The target is a bacterial GATA-type domain-containing protein, or possibly one domain of it. The site lies mostly on helices, with a few residues from loops.

Target sequence: MRRKPYTELGLSRVPCLRCGKPSTQQWQICSLGNKWAGVCTKCDVALNKLVLKFMRIKNQKQIIKAYAVLKGK

Starting nanobody (VHH): QVQLVESGGGSVQAGGSLRLSCVASGDTLSDYGMGWFRQAPGKEREGVAALSYEYGETYYADSVKGRFTVSLDNAKNTVYLQMNSLKPEDTALYYCAADIDPFLLTLGPDDYDYWGQGTQVTVSA

Here is the predicted structure of the unmutated complex.
């Protein structure tokens, strides 16, 4: 984790904070001092699912399935 | 997207056994959290068993612990529910389901994203 966003190349070399697999996305964690963490594709999709539920987004089940397809799952 | 098809349901006498199968197509089941659910007439759908292949962990509803076993055959892309010592109260429509998050073990049906059509299990006294 770092205080500045990863570059695209730098991100690919960062282990996913949740599972340790290579990262394809990054998330800023404000409660960790606004540090940027890498996440792999599986964990990114899973996290988006939780965020959609937390934010009470309409049609969240349809949205998460479409997002998963976009990410090649 | 994953598609799920259950089979293996039927009628048995109390004390008997059945093995349910759920065959997946369109994706690899080991990338998902897998669950078995059941719904009896007039009741809400309830979680029976969950499996995370990624972590090699399983979780069961208290009502089926010691009697039911969930497993995954990765080569056949199939999840099984072995049901032993069946009771009349196990009578229900049984569903296979897949959770996009493969790391959570949950019996909450709202956490599951893909569902099969169901297979009927009837246990007579």
């Amino acid at each position: 984790m770092r205080r500045k966003p990863y570059t695209e190349l730098g991100l690919s070399r960062v282990p996913c904070l949740r599972c340790g697999k290579p990262s394809t996305q990054q998330w800023q964690i404000c409660s960790l001092g606004n540090k940027w963490a890498g996440v792999c594709t599986k964990c990114d999709v899973a996290l988006n699912k939780l965020v959609l539920k937390f934010m009470r987004i309409k049609n969240q089940k349809q949205i998460i399935k479409a997002y998963a397809v976009l990410k090649g799952k | 997207q994953v598609q799920l098809v259950e089979s293996g349901g039927g009628s048995v006498q109390a004390g008997g056994s059945l093995r349910l199968s759920c065959v997946a197509s369109g994706d690899t089941l080991s990338d998902y959290g897998m669950g078995w659910f059941r719904q009896a007439p007039g009741k809400e759908r309830e979680g029976v068993a969950a499996l995370s292949y990624e972590y090699g962990e399983t979780y069961y509803a208290d009502s089926v612990k010691g009697r039911f076993t969930v497993s995954l055959d990765n080569a056949k892309n199939t999840v099984y529910l072995q049901m032993n010592s069946l009771k009349p109260e196990d009578t229900a429509l049984y569903y296979c389901a897949a959770d996009i998050d493969p790391f959570l073990l949950t019996l909450g049906p709202d956490d599951y994203d893909y569902w099969g059509q169901g297979t009927q299990v009837t246990v007579s006294a």

Every structure and binding outcome here comes from computation, and none from experiment. Residues are numbered sequentially along each chain, not by an antibody scheme. Each mutant is compared with the parent sequence, the best design up to that point.

What does E54D+D110F do to the starting nanobody?

Prediction: Binding is expected to be weaker. The mutations shorten an acid in CDR2 and replace one in CDR3 with an aromatic ring. Neither design can be placed reliably on the target, so contacts offer no explanation.

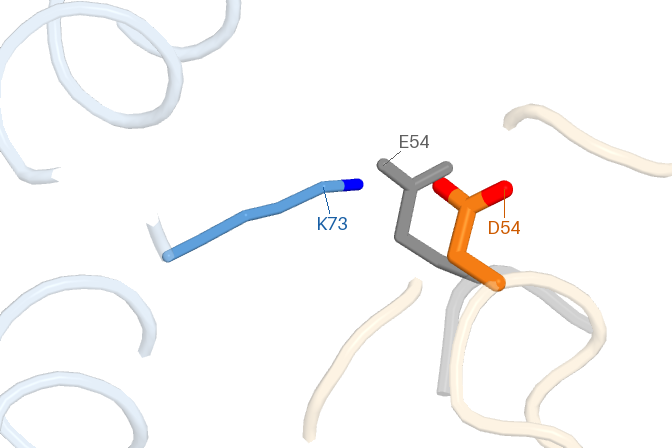
E54D near target Lys73, with the old binder laid onto the new pose, the old side chain gray, the new one orange and target residues blue. Dashes in these pictures mark polar contacts in a single prediction; some don't hold up in repeat predictions, and the text doesn't count them.

How does D110S fare?

Prediction: It comes out behind. A small hydroxyl side chain replaces the CDR3 acid, but the pose remains too uncertain to show why that hurts.

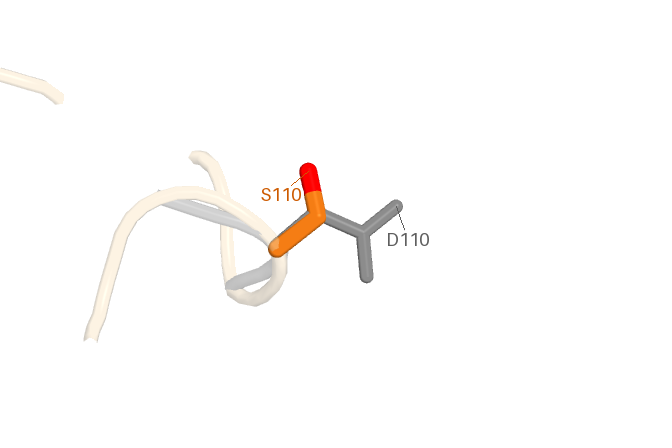
D110S, with the old binder laid onto the new pose and no target residue close enough to draw.

What about D101I, also in CDR3?

Prediction: Predicted binding is stronger, and this mutant becomes the parent sequence. The nanobody now has a credible pose, with Ile101 against target Ala46, Lys49 and Leu50. A branched hydrocarbon probably suits this largely nonpolar helical patch better than a carboxylate, which is costly to bury.

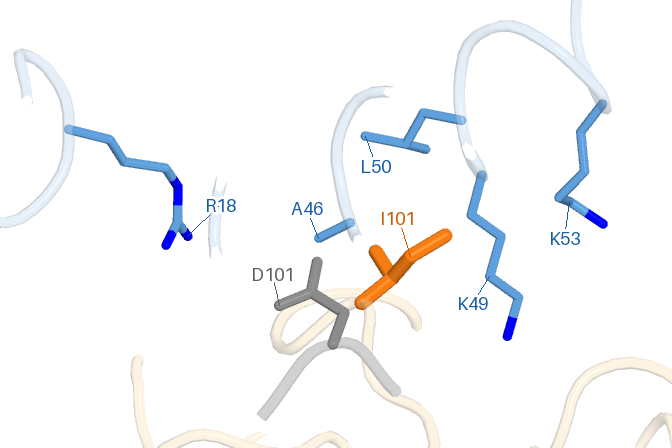
D101I with target Arg18, Ala46, Lys49, Leu50 and Lys53.

What happens with D99P?

Prediction: The mutant falls far behind. Asp99 in CDR3 forms a salt bridge with target Lys49, whereas the proline version has no dependable pose. Losing the charge, constraining the loop backbone, or both could be responsible.

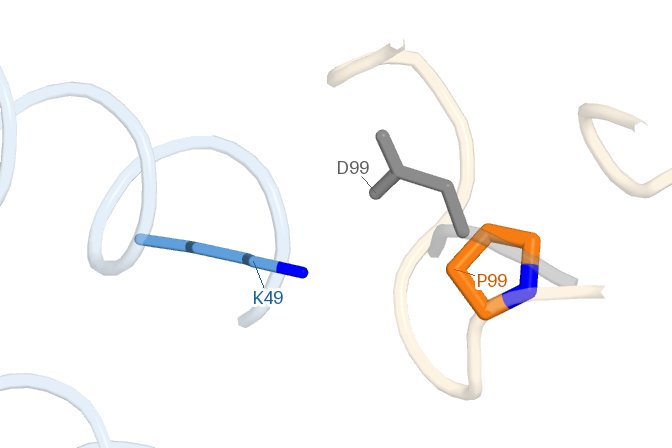
D99P beside target Lys49.

How does P102F compare?

Prediction: It comes out far ahead and is carried forward. Pro102 in CDR3 only grazes target Arg18, while Phe102 rests against Arg18, Lys42, Cys43 and Ala46, apparently covering surface that proline cannot reach. Elsewhere, binder Asp31 gains a salt bridge to Lys73, Tyr55 a hydrogen bond to Arg18, and Ile100 contact with Lys49. Binder Asp27 loses its bridge to Lys42.

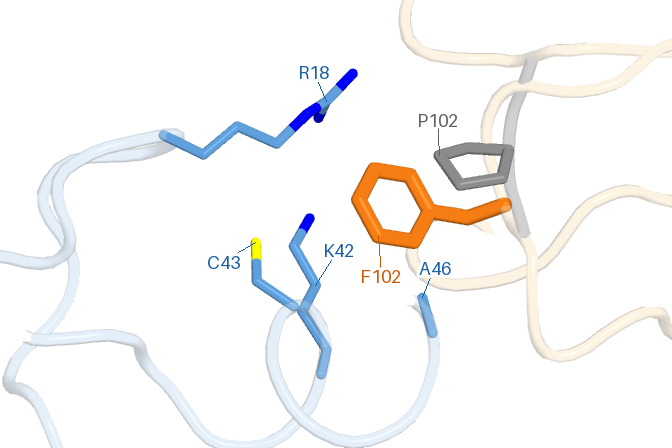
P102F with target Arg18, Lys42, Cys43 and Ala46.

What is the effect of I100F?

Prediction: Modelled binding is much weaker. Ile100 in CDR3 lies against target Val45, Ala46 and Lys49, and with phenylalanine the placement becomes uncertain. The larger ring may be hard to accommodate in this particular parent sequence.

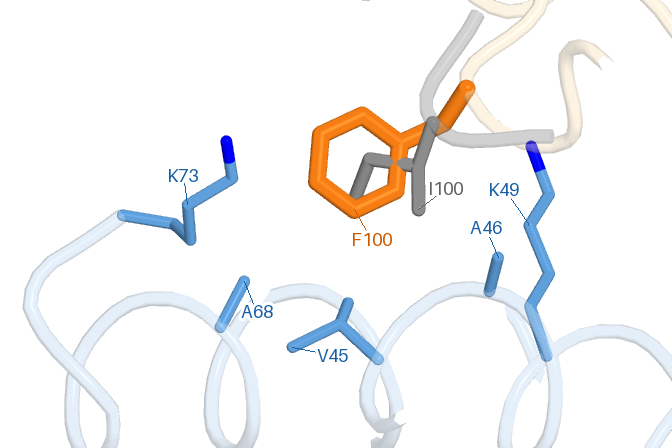
I100F with target Val45, Ala46, Lys49, Ala68 and Lys73.

What does D31Q do in CDR1?

Prediction: It lands far behind. Binder Asp31 forms salt bridges with target Lys21, Lys42 and Lys73. A neutral amide cannot balance that cluster of positive charge, which may be why the mutant lacks a reliable pose.

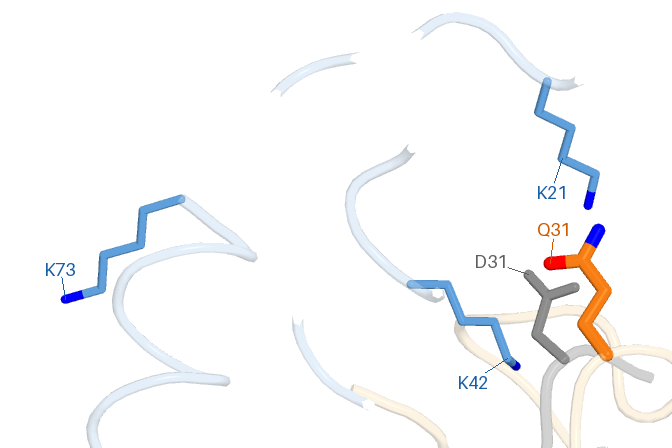
D31Q with target Lys21, Lys42 and Lys73.

And F103A in CDR3?

Prediction: Computed binding is much weaker. Phe103 sits against target Arg18 and Leu50, and trimming it to a methyl group leaves no convincing pose. Alanine is probably too short to reach them.

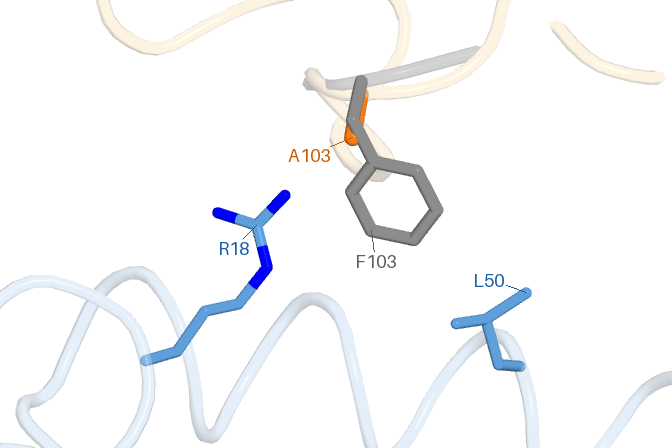
F103A beside target Arg18 and Leu50.

How does F103M fare at the same position?

Prediction: It comes out behind the parent sequence. Met103 only brushes target Arg18 and Leu50, although binder Tyr32 gains a hydrogen bond to the Lys73 backbone. A flexible hydrophobic chain seems a poor substitute for a broad, flat ring.

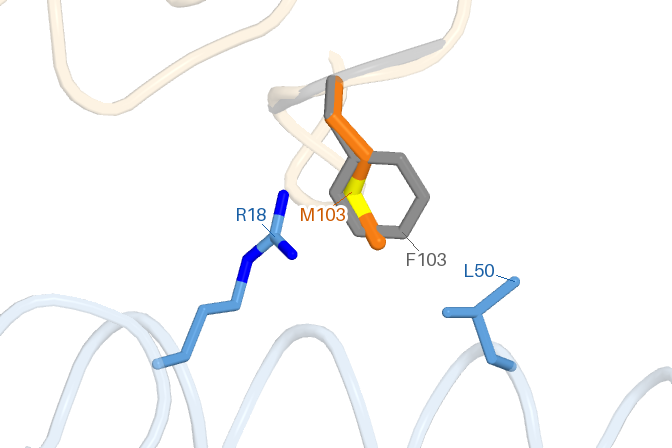
F103M beside target Arg18 and Leu50.

What follows from D31E?

Prediction: Expected binding is about the same, and Asp31 stays. Glu31 keeps the salt bridges to target Lys21 and Lys73 and still leans on Lys42, though that bridge is lost. Extra length appears tolerable when the charge remains.

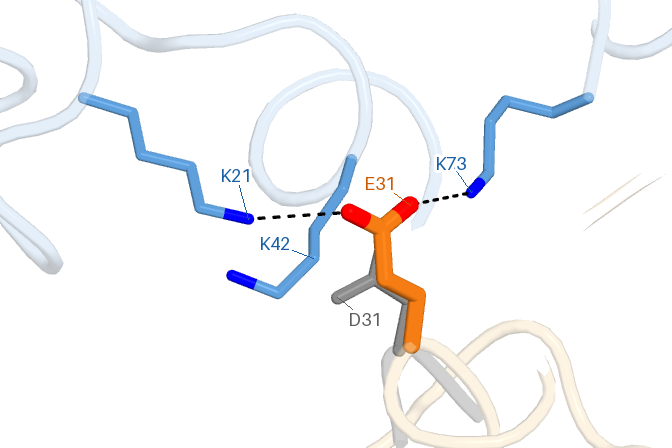
D31E with target Lys21, Lys42 and Lys73.

What about I101G+T106S, both in CDR3?

Prediction: The pair weakens predicted binding. Ile101 presses against target Lys49 and Leu50, whereas glycine just skims Ala46 and Lys49. Binder Phe103 picks up contact with Ala46 as Ile100 loses it. Position 106 has no lasting target contact either way, so the missing isoleucine is the likelier cause, though it is not isolated.

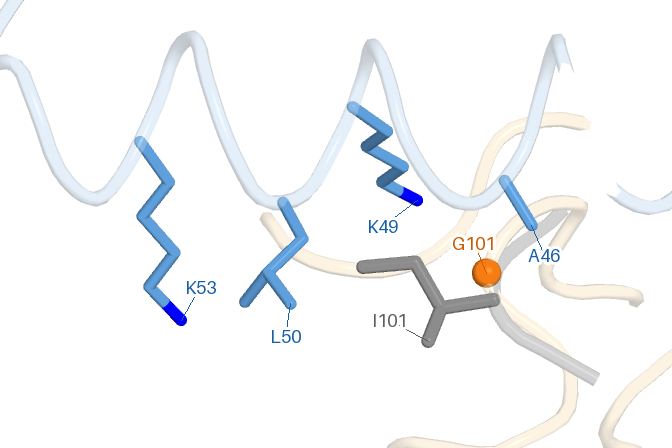
I101G with target Ala46, Lys49, Leu50 and Lys53.

Where does D31S leave the design?

Prediction: It ends up far behind. Ser31 still touches target Lys42, but the bridges to Lys21, Lys42 and Lys73 vanish, and binder Ile100 loses contact with Lys49. Polarity without charge seems insufficient here.

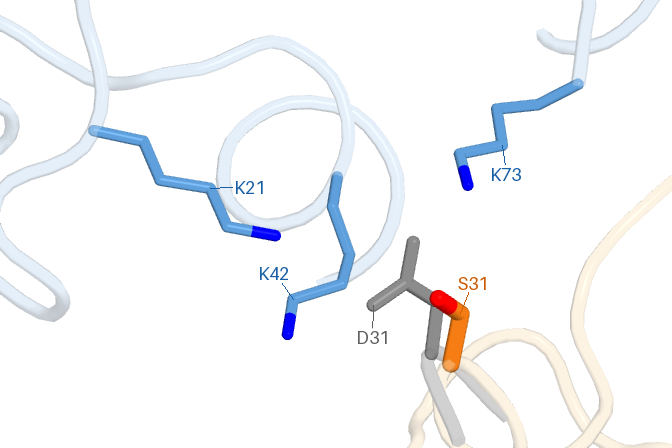
D31S with target Lys21, Lys42 and Lys73.

What happens with Y55R+I100F?

Prediction: Modelled binding is much stronger, and both mutations join the parent sequence. In CDR2, Arg55 gives up tyrosine's hydrogen bond to target Arg18 and makes no persistent contact. Phe100 keeps target Val45 and Lys49, leaves Ala46, and reaches Ile64 and Ala68. Binder Asp113 gains a backbone hydrogen bond to Lys65, and Tyr114 settles against that lysine, while Asp31 loses its bridge to Lys42.

The ring plausibly helps by spanning two helical stretches. Yet I100F alone falls far behind on the same parent sequence, so the gain depends on Y55R, which is not tried alone and whose role the contacts do not explain.

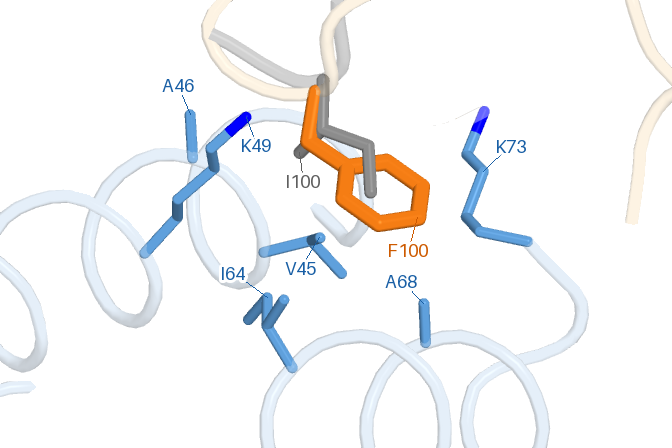
I100F with target Val45, Ala46, Lys49, Ile64, Ala68 and Lys73.

How does D31N compare?

Prediction: Binding is computed to be weaker. Asn31 stays against target Lys42 but forfeits the salt bridges to Lys21 and Lys73. Because asparagine is nearly the same shape as aspartate, this points to charge as the important property.

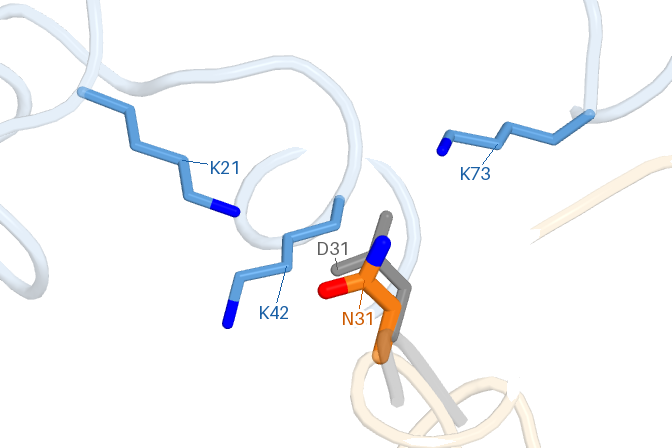
D31N with target Lys21, Lys42 and Lys73.

What does Y32K+F100Y do?

Prediction: The mutant comes out far behind, without a trustworthy pose. In the parent sequence, Tyr32 in CDR1 lightly touches target Lys73, and Phe100 covers Val45, Lys49, Ile64 and Ala68. The new lysine may be repelled by Lys73, or the added hydroxyl may sit badly on nonpolar surface; the effects cannot be separated.

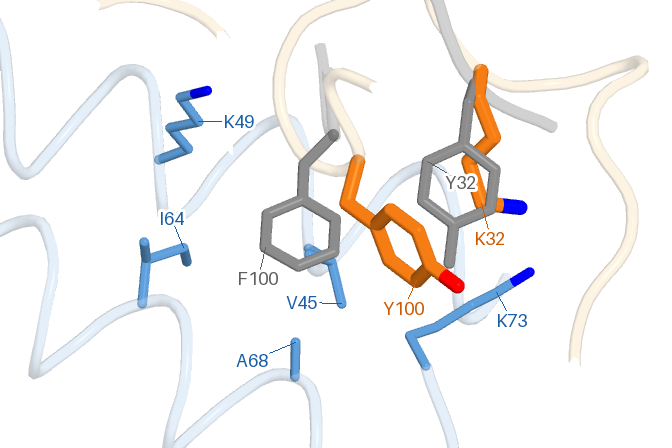
Y32K+F100Y laid onto the earlier design's pose, with target Val45, Lys49, Ile64, Ala68 and Lys73.

What is the effect of I101M?

Prediction: Expected binding is far weaker. Isoleucine's packing against target Lys49 and Leu50 gives way to glancing contact with Ala46 and Lys49, and binder Phe100 comes away from Lys49 and Ile64. The branched side chain may therefore help seat its neighbour too.

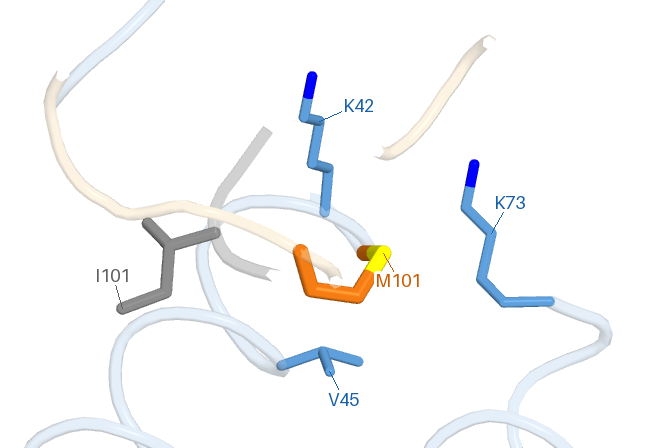
I101M, with the old binder laid onto the new pose and target Lys42, Val45 and Lys73 drawn.

And D113N in CDR3?

Prediction: It falls far behind. Asp113 lies against target Lys49, forms a salt bridge with it, and makes a backbone hydrogen bond to Lys65. With asparagine the pose is no longer well defined, probably because the charge pairing is gone.

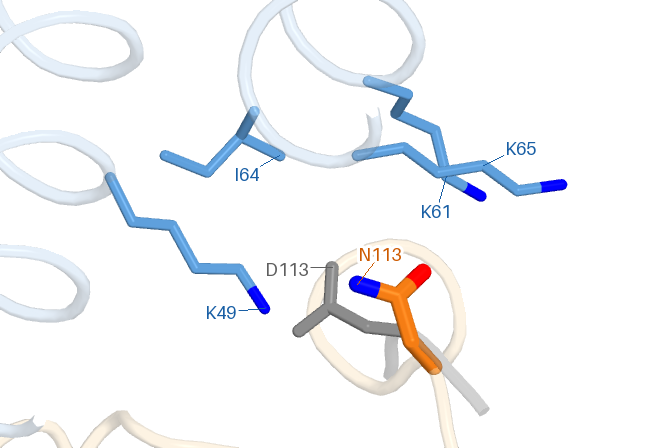
D113N with target Lys49, Lys61, Ile64 and Lys65.

How does D31P+F100R fare?

Prediction: Computed binding is much weaker, and no reliable pose emerges. Pro31 removes the acid that pairs with target Lys21 and Lys73. Arg100 puts positive charge where the ring meets target Val45, Lys49, Ile64 and Ala68. Either could account for the drop.

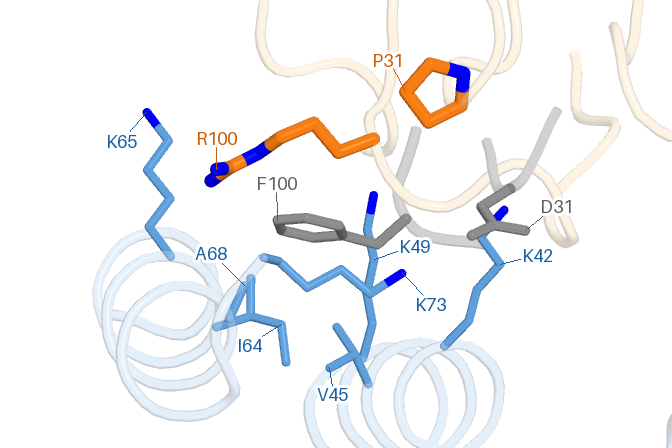
D31P+F100R with target Lys42, Val45, Lys49, Ile64, Lys65, Ala68 and Lys73.

What about F103W?

Prediction: It comes out roughly level, so Phe103 stays. Trp103 keeps contact with target Arg18 and Leu50 and adds Ala46. The larger ring appears to fit without bringing a clear advantage.

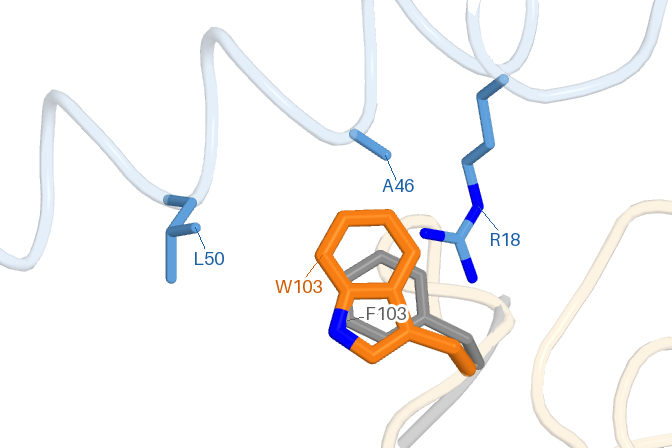
F103W with target Arg18, Ala46 and Leu50.

Which design is best overall?

The nanobody carrying Y55R+I100F+D101I+P102F comes out far ahead of the start in the prediction, with a confidently modelled interface.

Final sequence: QVQLVESGGGSVQAGGSLRLSCVASGDTLSDYGMGWFRQAPGKEREGVAALSYERGETYYADSVKGRFTVSLDNAKNTVYLQMNSLKPEDTALYYCAADFIFFLLTLGPDDYDYWGQGTQVTVSA

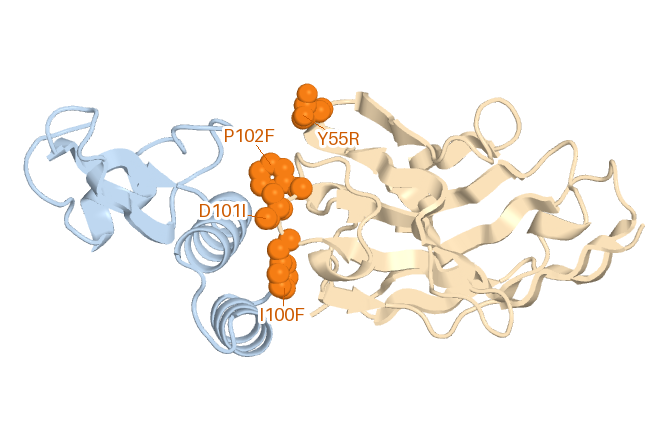
The whole final complex, with the target pale blue, the binder pale orange and side chains that differ from the start as orange spheres.

What does this target want from a binder?

The predictions favor a hydrophobic CDR3 core surrounded by acids. In the core, binder Phe100, accompanied by Arg55, spans target Val45, Lys49, Ile64 and Ala68, and branched Ile101 meets Lys49 and Leu50. Binder Phe102 covers Arg18, Lys42, Cys43 and Ala46, while phenylalanine or tryptophan at 103 lies against Arg18 and Leu50.

Around that core, they favor aspartate or glutamate at binder position 31 for target Lys21 and Lys73, and Asp99 and Asp113 for target Lys49. The final model also pairs binder Asp27, Glu54, Asp110 and Asp111 with target Lys73, Arg18, Lys61 and Lys53, respectively, though no mutant probes those bridges in this pose.

The predictions argue against removing the charge at binder positions 31, 99 or 113, losing the ring at 103, or putting methionine at 101. Glycine at 101, lysine at 32, and tyrosine or arginine at 100 also look unfavorable, but each appears only alongside another mutation.